An arginine stands beside a glutamate on the last helix of the target, large ribosomal subunit protein uL18 from Cytomitobacter, whose sequence here may cover only one domain. The binder was a nanobody of 121 residues. Every structure and effect described here was computed, each outcome resting on how a predicted interface was rated, and nothing was measured.

Target sequence: MSRLAISFCRRQQRRRYKLRLNNAGNRLRLSVFKSNKFIYAQAIDDANHITIASVSSNSKDFPKDSLKTYGMESFKWIGKQIADKLKAKNKTKIVFDIGGWKMHGCIKALADTARENGLEF

Starting nanobody: QVQLVESGGGLVQAGGSLRLSCAASGFTLSGNSVRWYRQAPGKEREWVAAIGSSLSTTYYADSVKGRFTISRDNAKNTVYLQMNSLKPEDTAVYYCNVIFLINVLRGIYYWGQGTQVTVSA

Modelled complex:
Amino acid sequence: MSRLAISFCRRQQRRRYKLRLNNAGNRLRLSVFKSNKFIYAQAIDDANHITIASVSSNSKDFPKDSLKTYGMESFKWIGKQIADKLKAKNKTKIVFDIGGWKMHGCIKALADTARENGLEF
Amino acid sequence: QVQLVESGGGLVQAGGSLRLSCAASGFTLSGNSVRWYRQAPGKEREWVAAIGSSLSTTYYADSVKGRFTISRDNAKNTVYLQMNSLKPEDTAVYYCNVIFLINVLRGIYYWGQGTQVTVSA
Repeated sequence: MSRLAISFCRRQQRRRYKLRLNNAGNRLRLSVFKSNKFIYAQAIDDANHITIASVSSNSKDFPKDSLKTYGMESFKWIGKQIADKLKAKNKTKIVFDIGGWKMHGCIKALADTARENGLEF
Repeated sequence: QVQLVESGGGLVQAGGSLRLSCAASGFTLSGNSVRWYRQAPGKEREWVAAIGSSLSTTYYADSVKGRFTISRDNAKNTVYLQMNSLKPEDTAVYYCNVIFLINVLRGIYYWGQGTQVTVSA
């Protein structure tokens, strides 16, 4: 396992540990993952071990004709779509989990859009 | 001190209109996103509408889309919710809030005290 992969796993584990300690309301965990080409978001109910909603830029619903599958606007699209799905289920209180990923402007864009569309975090 | 004060609520007959105001003091609303929520008796608080941190996009819950319009007047440090074609199910206490971010992933929500809207048949 490379040093980059070990560092990623350590950050992910530390962040998830802190999320569990601070999740007094049993909020859904909005987990964001990215690959070289695609972005993924899942809202996870850890108490019941189920995924409540998921969105990806690799899905049929993604507007490939107007958006790149990885970029600032695709992160905003992901933020809106996951917010819409959670609003439909009236489960809008979440904790944001970027795993082992480092904070940068695209993650901010997803978070800002999700908040503007009704998620509470 | 940060304060939000809602006003403009009241009793109105179905089909009528009201305009709610969310006036801020102690900080400038420009640069902050503002949200309207409502809570009907015996129900959980639900998100209604949002306006982005500048002259950005507006967002609406499906139950109010086409009937409610959120707007901001930065010169008056105020956000408005124009409510048209009101229905008895719109009866609720309406709250606005603003979020101050601790970081990209977490914020502190400041709530107003609410204004009552009652829609009679």

Residues are numbered sequentially along each chain, not by an antibody scheme. The starting nanobody could not be placed on the target with confidence, and it served as the first running best.

## Design 1: L101W

The swap L101W put tryptophan in place of a CDR3 leucine that had no dependable contacts. The design scored below the start. Its position on the target was also uncertain, so no contact could explain the loss, and leucine stayed.

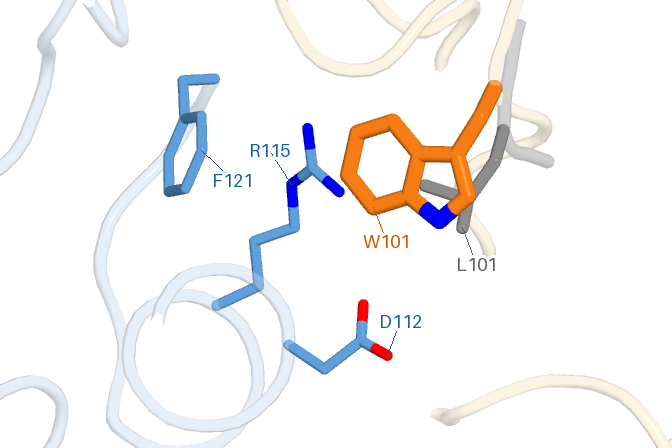
L101W near target D112, R115 and F121, with the old side chain gray, the new one orange and target residues blue. In every panel, a dashed line is a polar contact in that particular model; the description keeps to bonds found in a majority of the models.

## Design 2: L105Y

L105Y exchanged another CDR3 leucine, likewise without known partners, for tyrosine. The modelled interface improved, and this became the running best. The nanobody now had a credible pose, with Y105 hydrogen-bonded to target R15 and resting against target F96 and I98. Tyrosine probably suited this spot because its ring could cover a hydrophobic patch while its hydroxyl reached a polar neighbour.

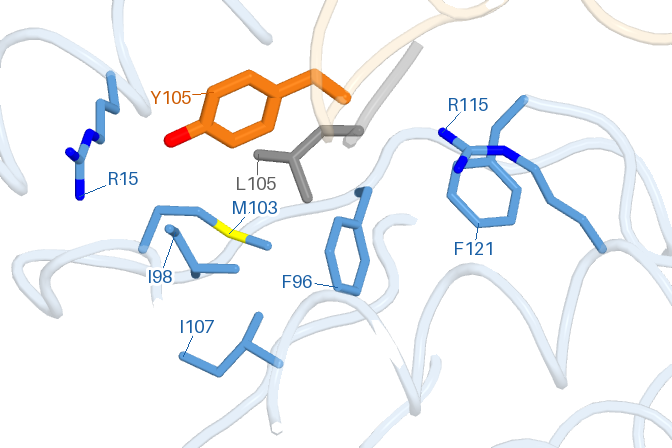
L105Y with target R15, F96, I98 and M103.

## Design 3: Y59T

In CDR2, Y59 lay against target K80, E116 and N117 before the swap Y59T. A large predicted loss followed, and tyrosine was kept. The pose became unreliable, perhaps because threonine was too short to span those helical residues as the ring had.

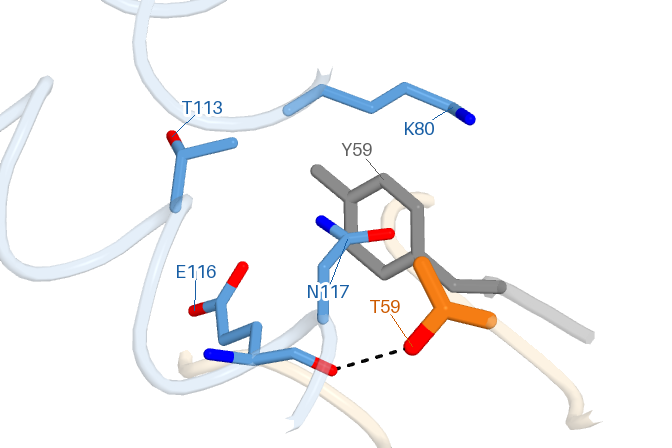
Y59T with target K80, T113, E116 and N117.

## Design 4: Y105I

Y105I replaced the tyrosine that joined target R15, F96 and I98 with a branched aliphatic residue. This design was expected to be a weaker binder than the running best and was dropped. It had no trustworthy placement, suggesting that hydrophobicity alone was insufficient here.

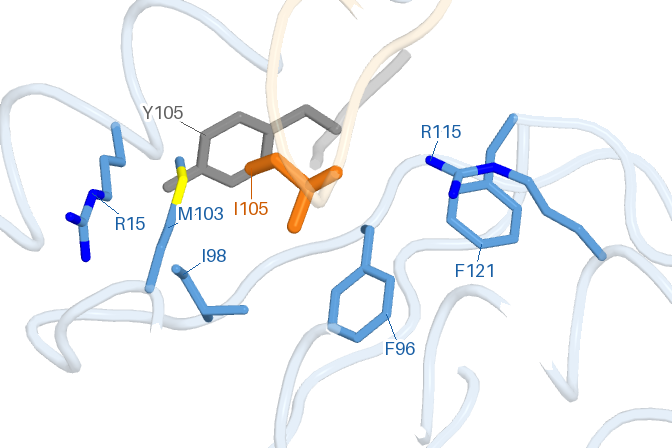
Y105I with target R15, F96 and I98.

## Design 5: G52W

G52 in CDR2 only grazed target E116, and G52W gave it the largest side chain available. The modelled interface deteriorated sharply, so glycine remained. The model could no longer settle on a pose; an indole may have needed more room than the target helix left.

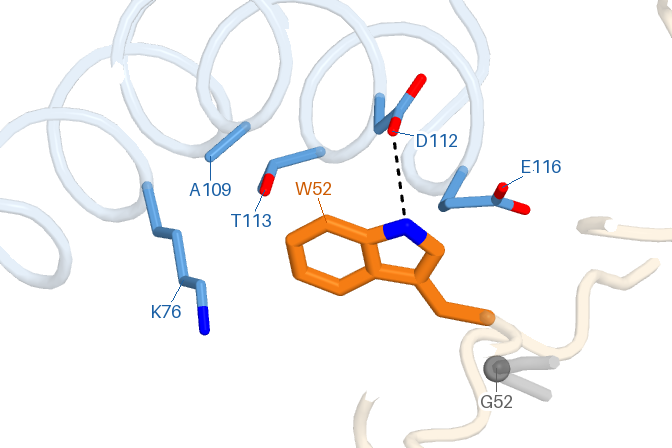
G52W with target D112, T113 and E116.

## Design 6: Y59D and R106E

Two acidic residues entered together. Y59D removed the ring lying on target K80, E116 and N117, while R106E reversed the charge of a CDR3 residue in faint contact with target R115 and F121. The pair scored far below the running best, and neither swap was kept. No reliable pose emerged, and the loss could not be divided between them, although shortening Y59 had already been costly.

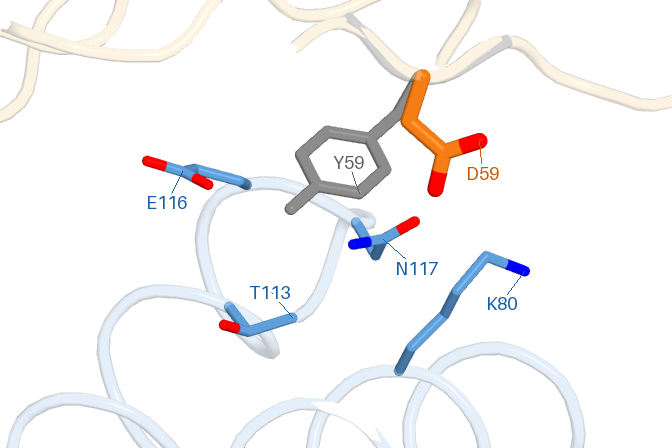
Y59D laid onto the earlier design's pose, with target K80, T113, E116 and N117.

## Design 7: R106W

R106W put an aromatic residue where arginine had brushed target R115 and F121. The result was a large predicted loss, and the swap was discarded. The binding position became uncertain, an effect that the arginine's slight contacts did not explain.

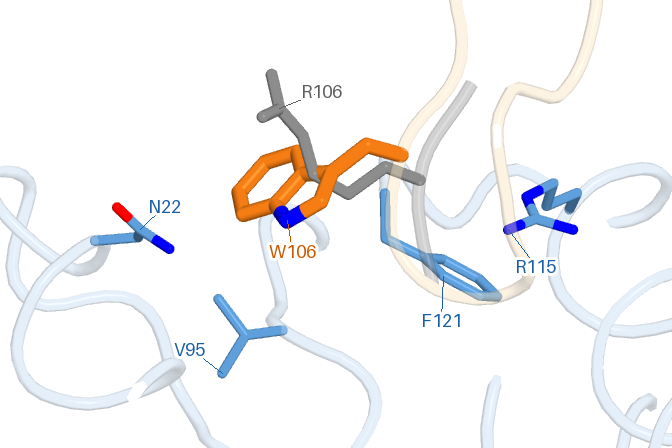
R106W with target V95, R115 and F121.

## Design 8: Y105N

With Y105N, a small polar amide replaced the ring that met target R15, F96 and I98. The design was expected to be a much weaker binder, so Y105 stayed. No convincing pose remained. Asparagine can form hydrogen bonds, but it probably lacked both the reach and the nonpolar surface this position needed.

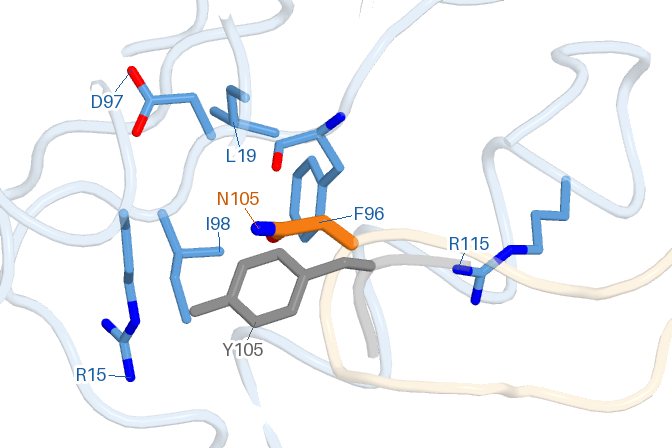
Y105N with target R15, F96 and I98.

## Design 9: G52Y

G52Y introduced tyrosine at the glycine that lightly touched target E116. It scored far below the running best and was set aside. As with tryptophan, the nanobody could not be placed reliably, which supported the inference that a large ring did not fit.

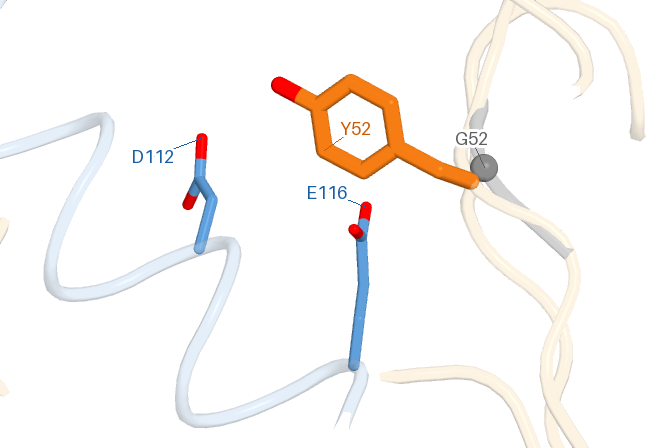
G52Y laid onto the earlier design's pose, with target D112 and E116.

## Design 10: V104A

V104 in CDR3 nestled against target F96 and M103, and its backbone hydrogen-bonded to target R115. V104A trimmed it to a methyl group. The modelled interface deteriorated, and valine was retained. The pose was now in doubt. Since alanine kept the same backbone groups, lost hydrophobic packing was the likelier cause.

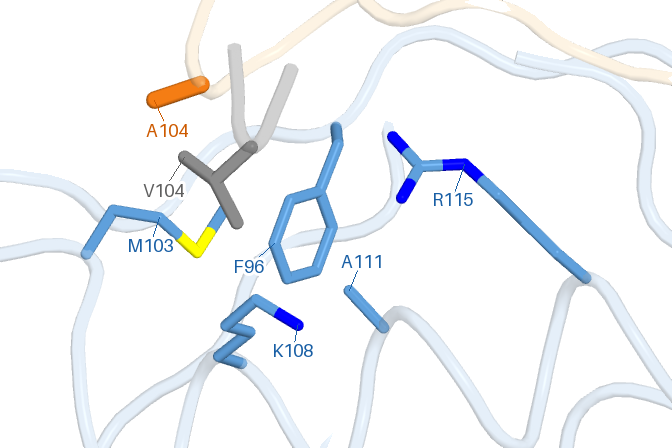
V104A with target F96, M103 and R115.

## Design 11: G52S and S53K

G52S and S53K changed adjacent CDR2 residues, both of which had only skimmed target E116. Together they brought a large predicted gain and became part of the running best, alongside Y105. S52 still made only slight contact with E116, while K53 sat near target K108, a like charge that would ordinarily repel it. These contacts did not account for the gain, and neither swap was tested alone.

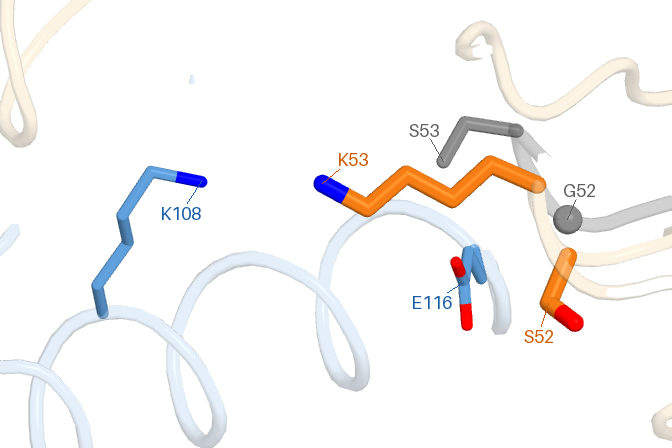
G52S and S53K with target K108 and E116.

## Design 12: R106G

R106G removed the side chain that had marginal contact with target R115 and F121. The modelled interface deteriorated badly, and the running best stood. With glycine there was no dependable pose. Arginine may have helped shape CDR3, though its contacts with the target offered no explanation.

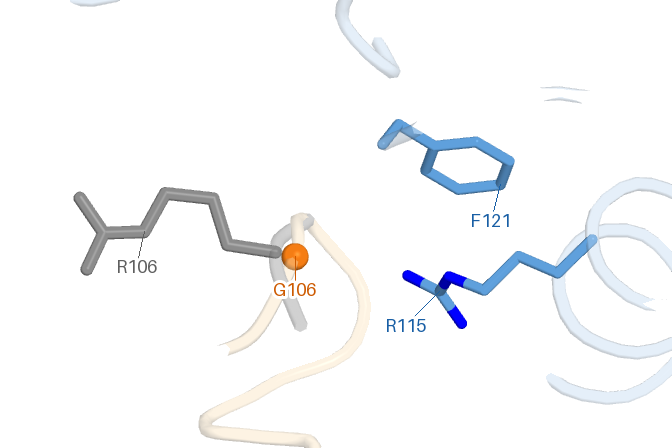
R106G with target R115 and F121.

## Design 13: N103S

The binder's N103, in CDR3, just reached target R115 before N103S shortened it. The design scored about level with the running best, and asparagine was left in place. Serine made the same glancing contact, suggesting that little depended on which of these polar residues sat there.

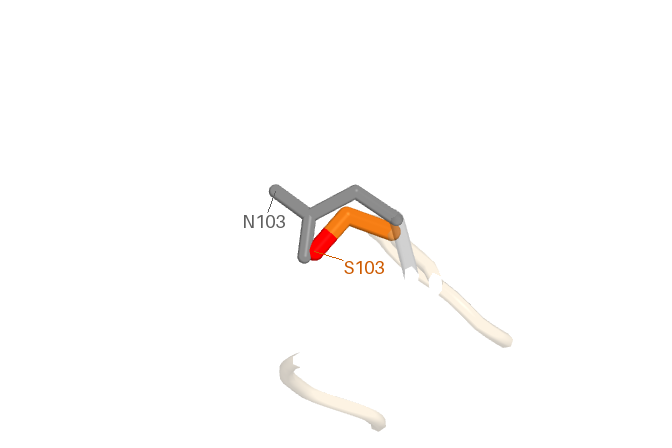
N103S, with no target residue close enough to be drawn.

## Design 14: R106E

R106E was now made alone, reversing the charge at the edge of target R115 and F121. This design was expected to be a far weaker binder and was not carried forward. It kept a pose, with E106 touching the same residues just as lightly, so the contacts again left the loss unexplained. With tryptophan, glycine and glutamate all disfavored, an indirect role for arginine seemed plausible.

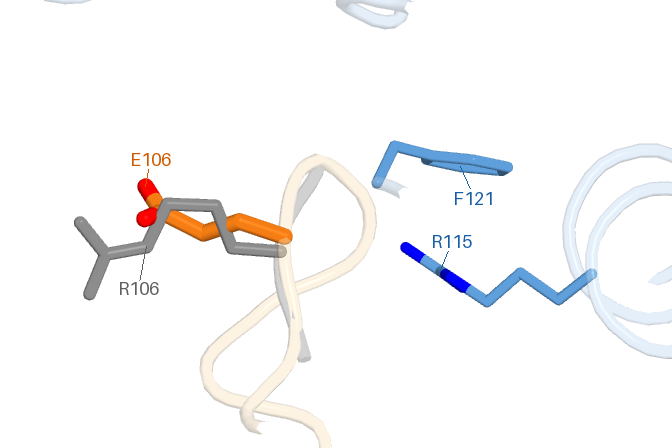
R106E with target R115 and F121.

## Design 15: R35K

R35, assigned here to CDR1, pressed against target E116. R35K kept its positive charge but changed the group carrying it. The design scored far below the running best, so arginine stayed. K35 made only slight contact with target R115 and E116, suggesting that arginine's length and flat guanidinium group mattered beyond charge.

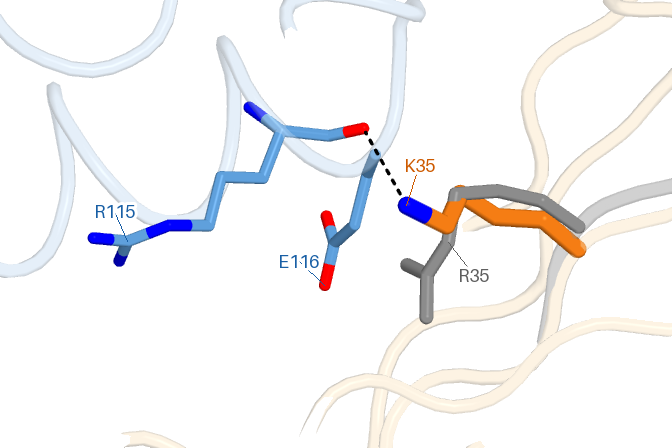
R35K with target R115 and E116.

## Design 16: Y105V

Y105V placed valine where tyrosine had bonded to target R15 and covered target F96 and I98. The predicted loss was large, and the swap was rejected. V105 still lay on F96 and I98, and the binder's V104 gained a contact with target K108, but the hydrogen bond to R15 was gone. Together with leucine, isoleucine and asparagine, this suggested that the position needed tyrosine's combination of a broad ring and a polar tip.

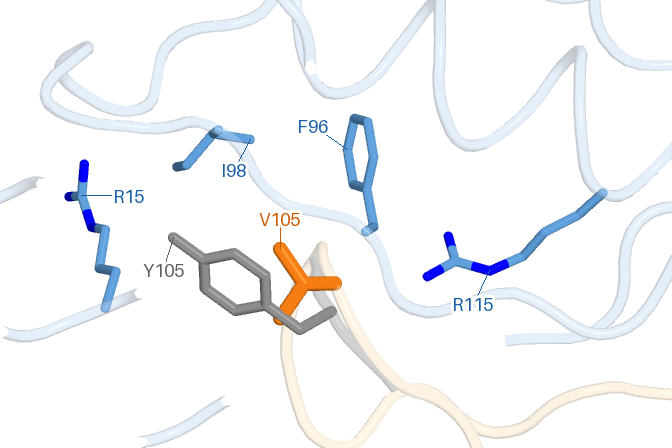
Y105V with target R15, F96 and I98.

## Design 17: G107A

G107 in CDR3 shared a backbone-to-backbone hydrogen bond with target F121, and G107A added a methyl group to it. The modelled interface improved, making this the running best. A107 kept that bond and also packed against target R115. Elsewhere, binder S33 gained a hydrogen bond to target E116, binder R35 one to the backbone of target R115, and binder K53 a salt bridge with target D112. The methyl may have filled a small gap and stiffened the loop, letting the whole nanobody sit more closely.

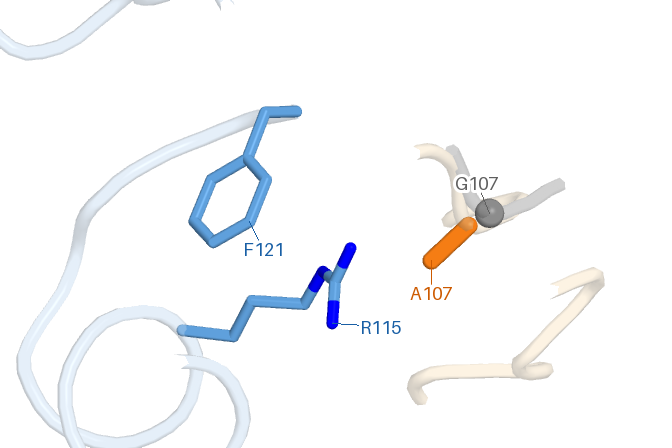
G107A with target R115 and F121.

## What the predictions favor

The best design overall was the last, carrying G52S, S53K, L105Y and G107A. It scored far above the start, although its predicted interface was only moderately confident.

Final nanobody: QVQLVESGGGLVQAGGSLRLSCAASGFTLSGNSVRWYRQAPGKEREWVAAISKSLSTTYYADSVKGRFTISRDNAKNTVYLQMNSLKPEDTAVYYCNVIFLINVYRAIYYWGQGTQVTVSA

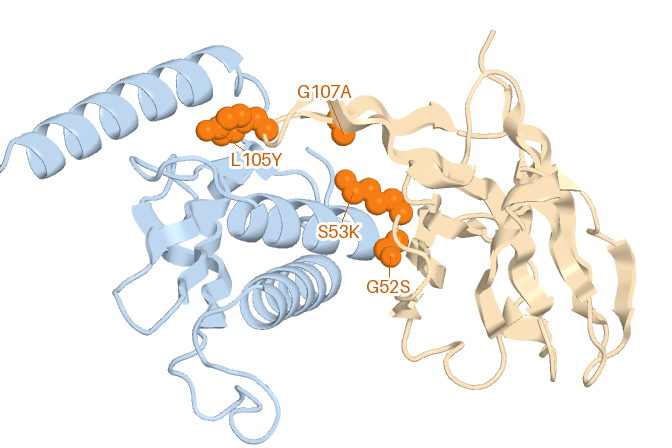
The final complex, with the target pale blue, the binder pale orange and the side chains that differ from the start as orange spheres.

The modelled interface centred on target R115 and E116. Binder I99 lay against both, S33 and R35 supplied hydrogen bonds, and Y109 bonded to R115 and to the backbone of target F121. In the framework, W47 covered target K87 and E116 through G118, while E44 bonded to target N90. Of these binder residues, only R35 was varied, so the others' importance was inferred from contacts alone.

The predictions favored tyrosine at binder position 105 to bridge target R15 and the F96 and I98 patch, with valine at 104 against target F96 and M103. They also favored tyrosine at 59 across target K80, T113, E116 and N117, arginine at 35 beside target E116, and alanine at 107 against target R115. Serine at 52 and lysine at 53 were supported only as a pair, and position 103 accepted asparagine or serine. The changes to avoid were large rings at 52, tryptophan at 101, smaller side chains at 59, 104 or 105, lysine at 35, and replacing R106, whose slight contacts understated its predicted importance.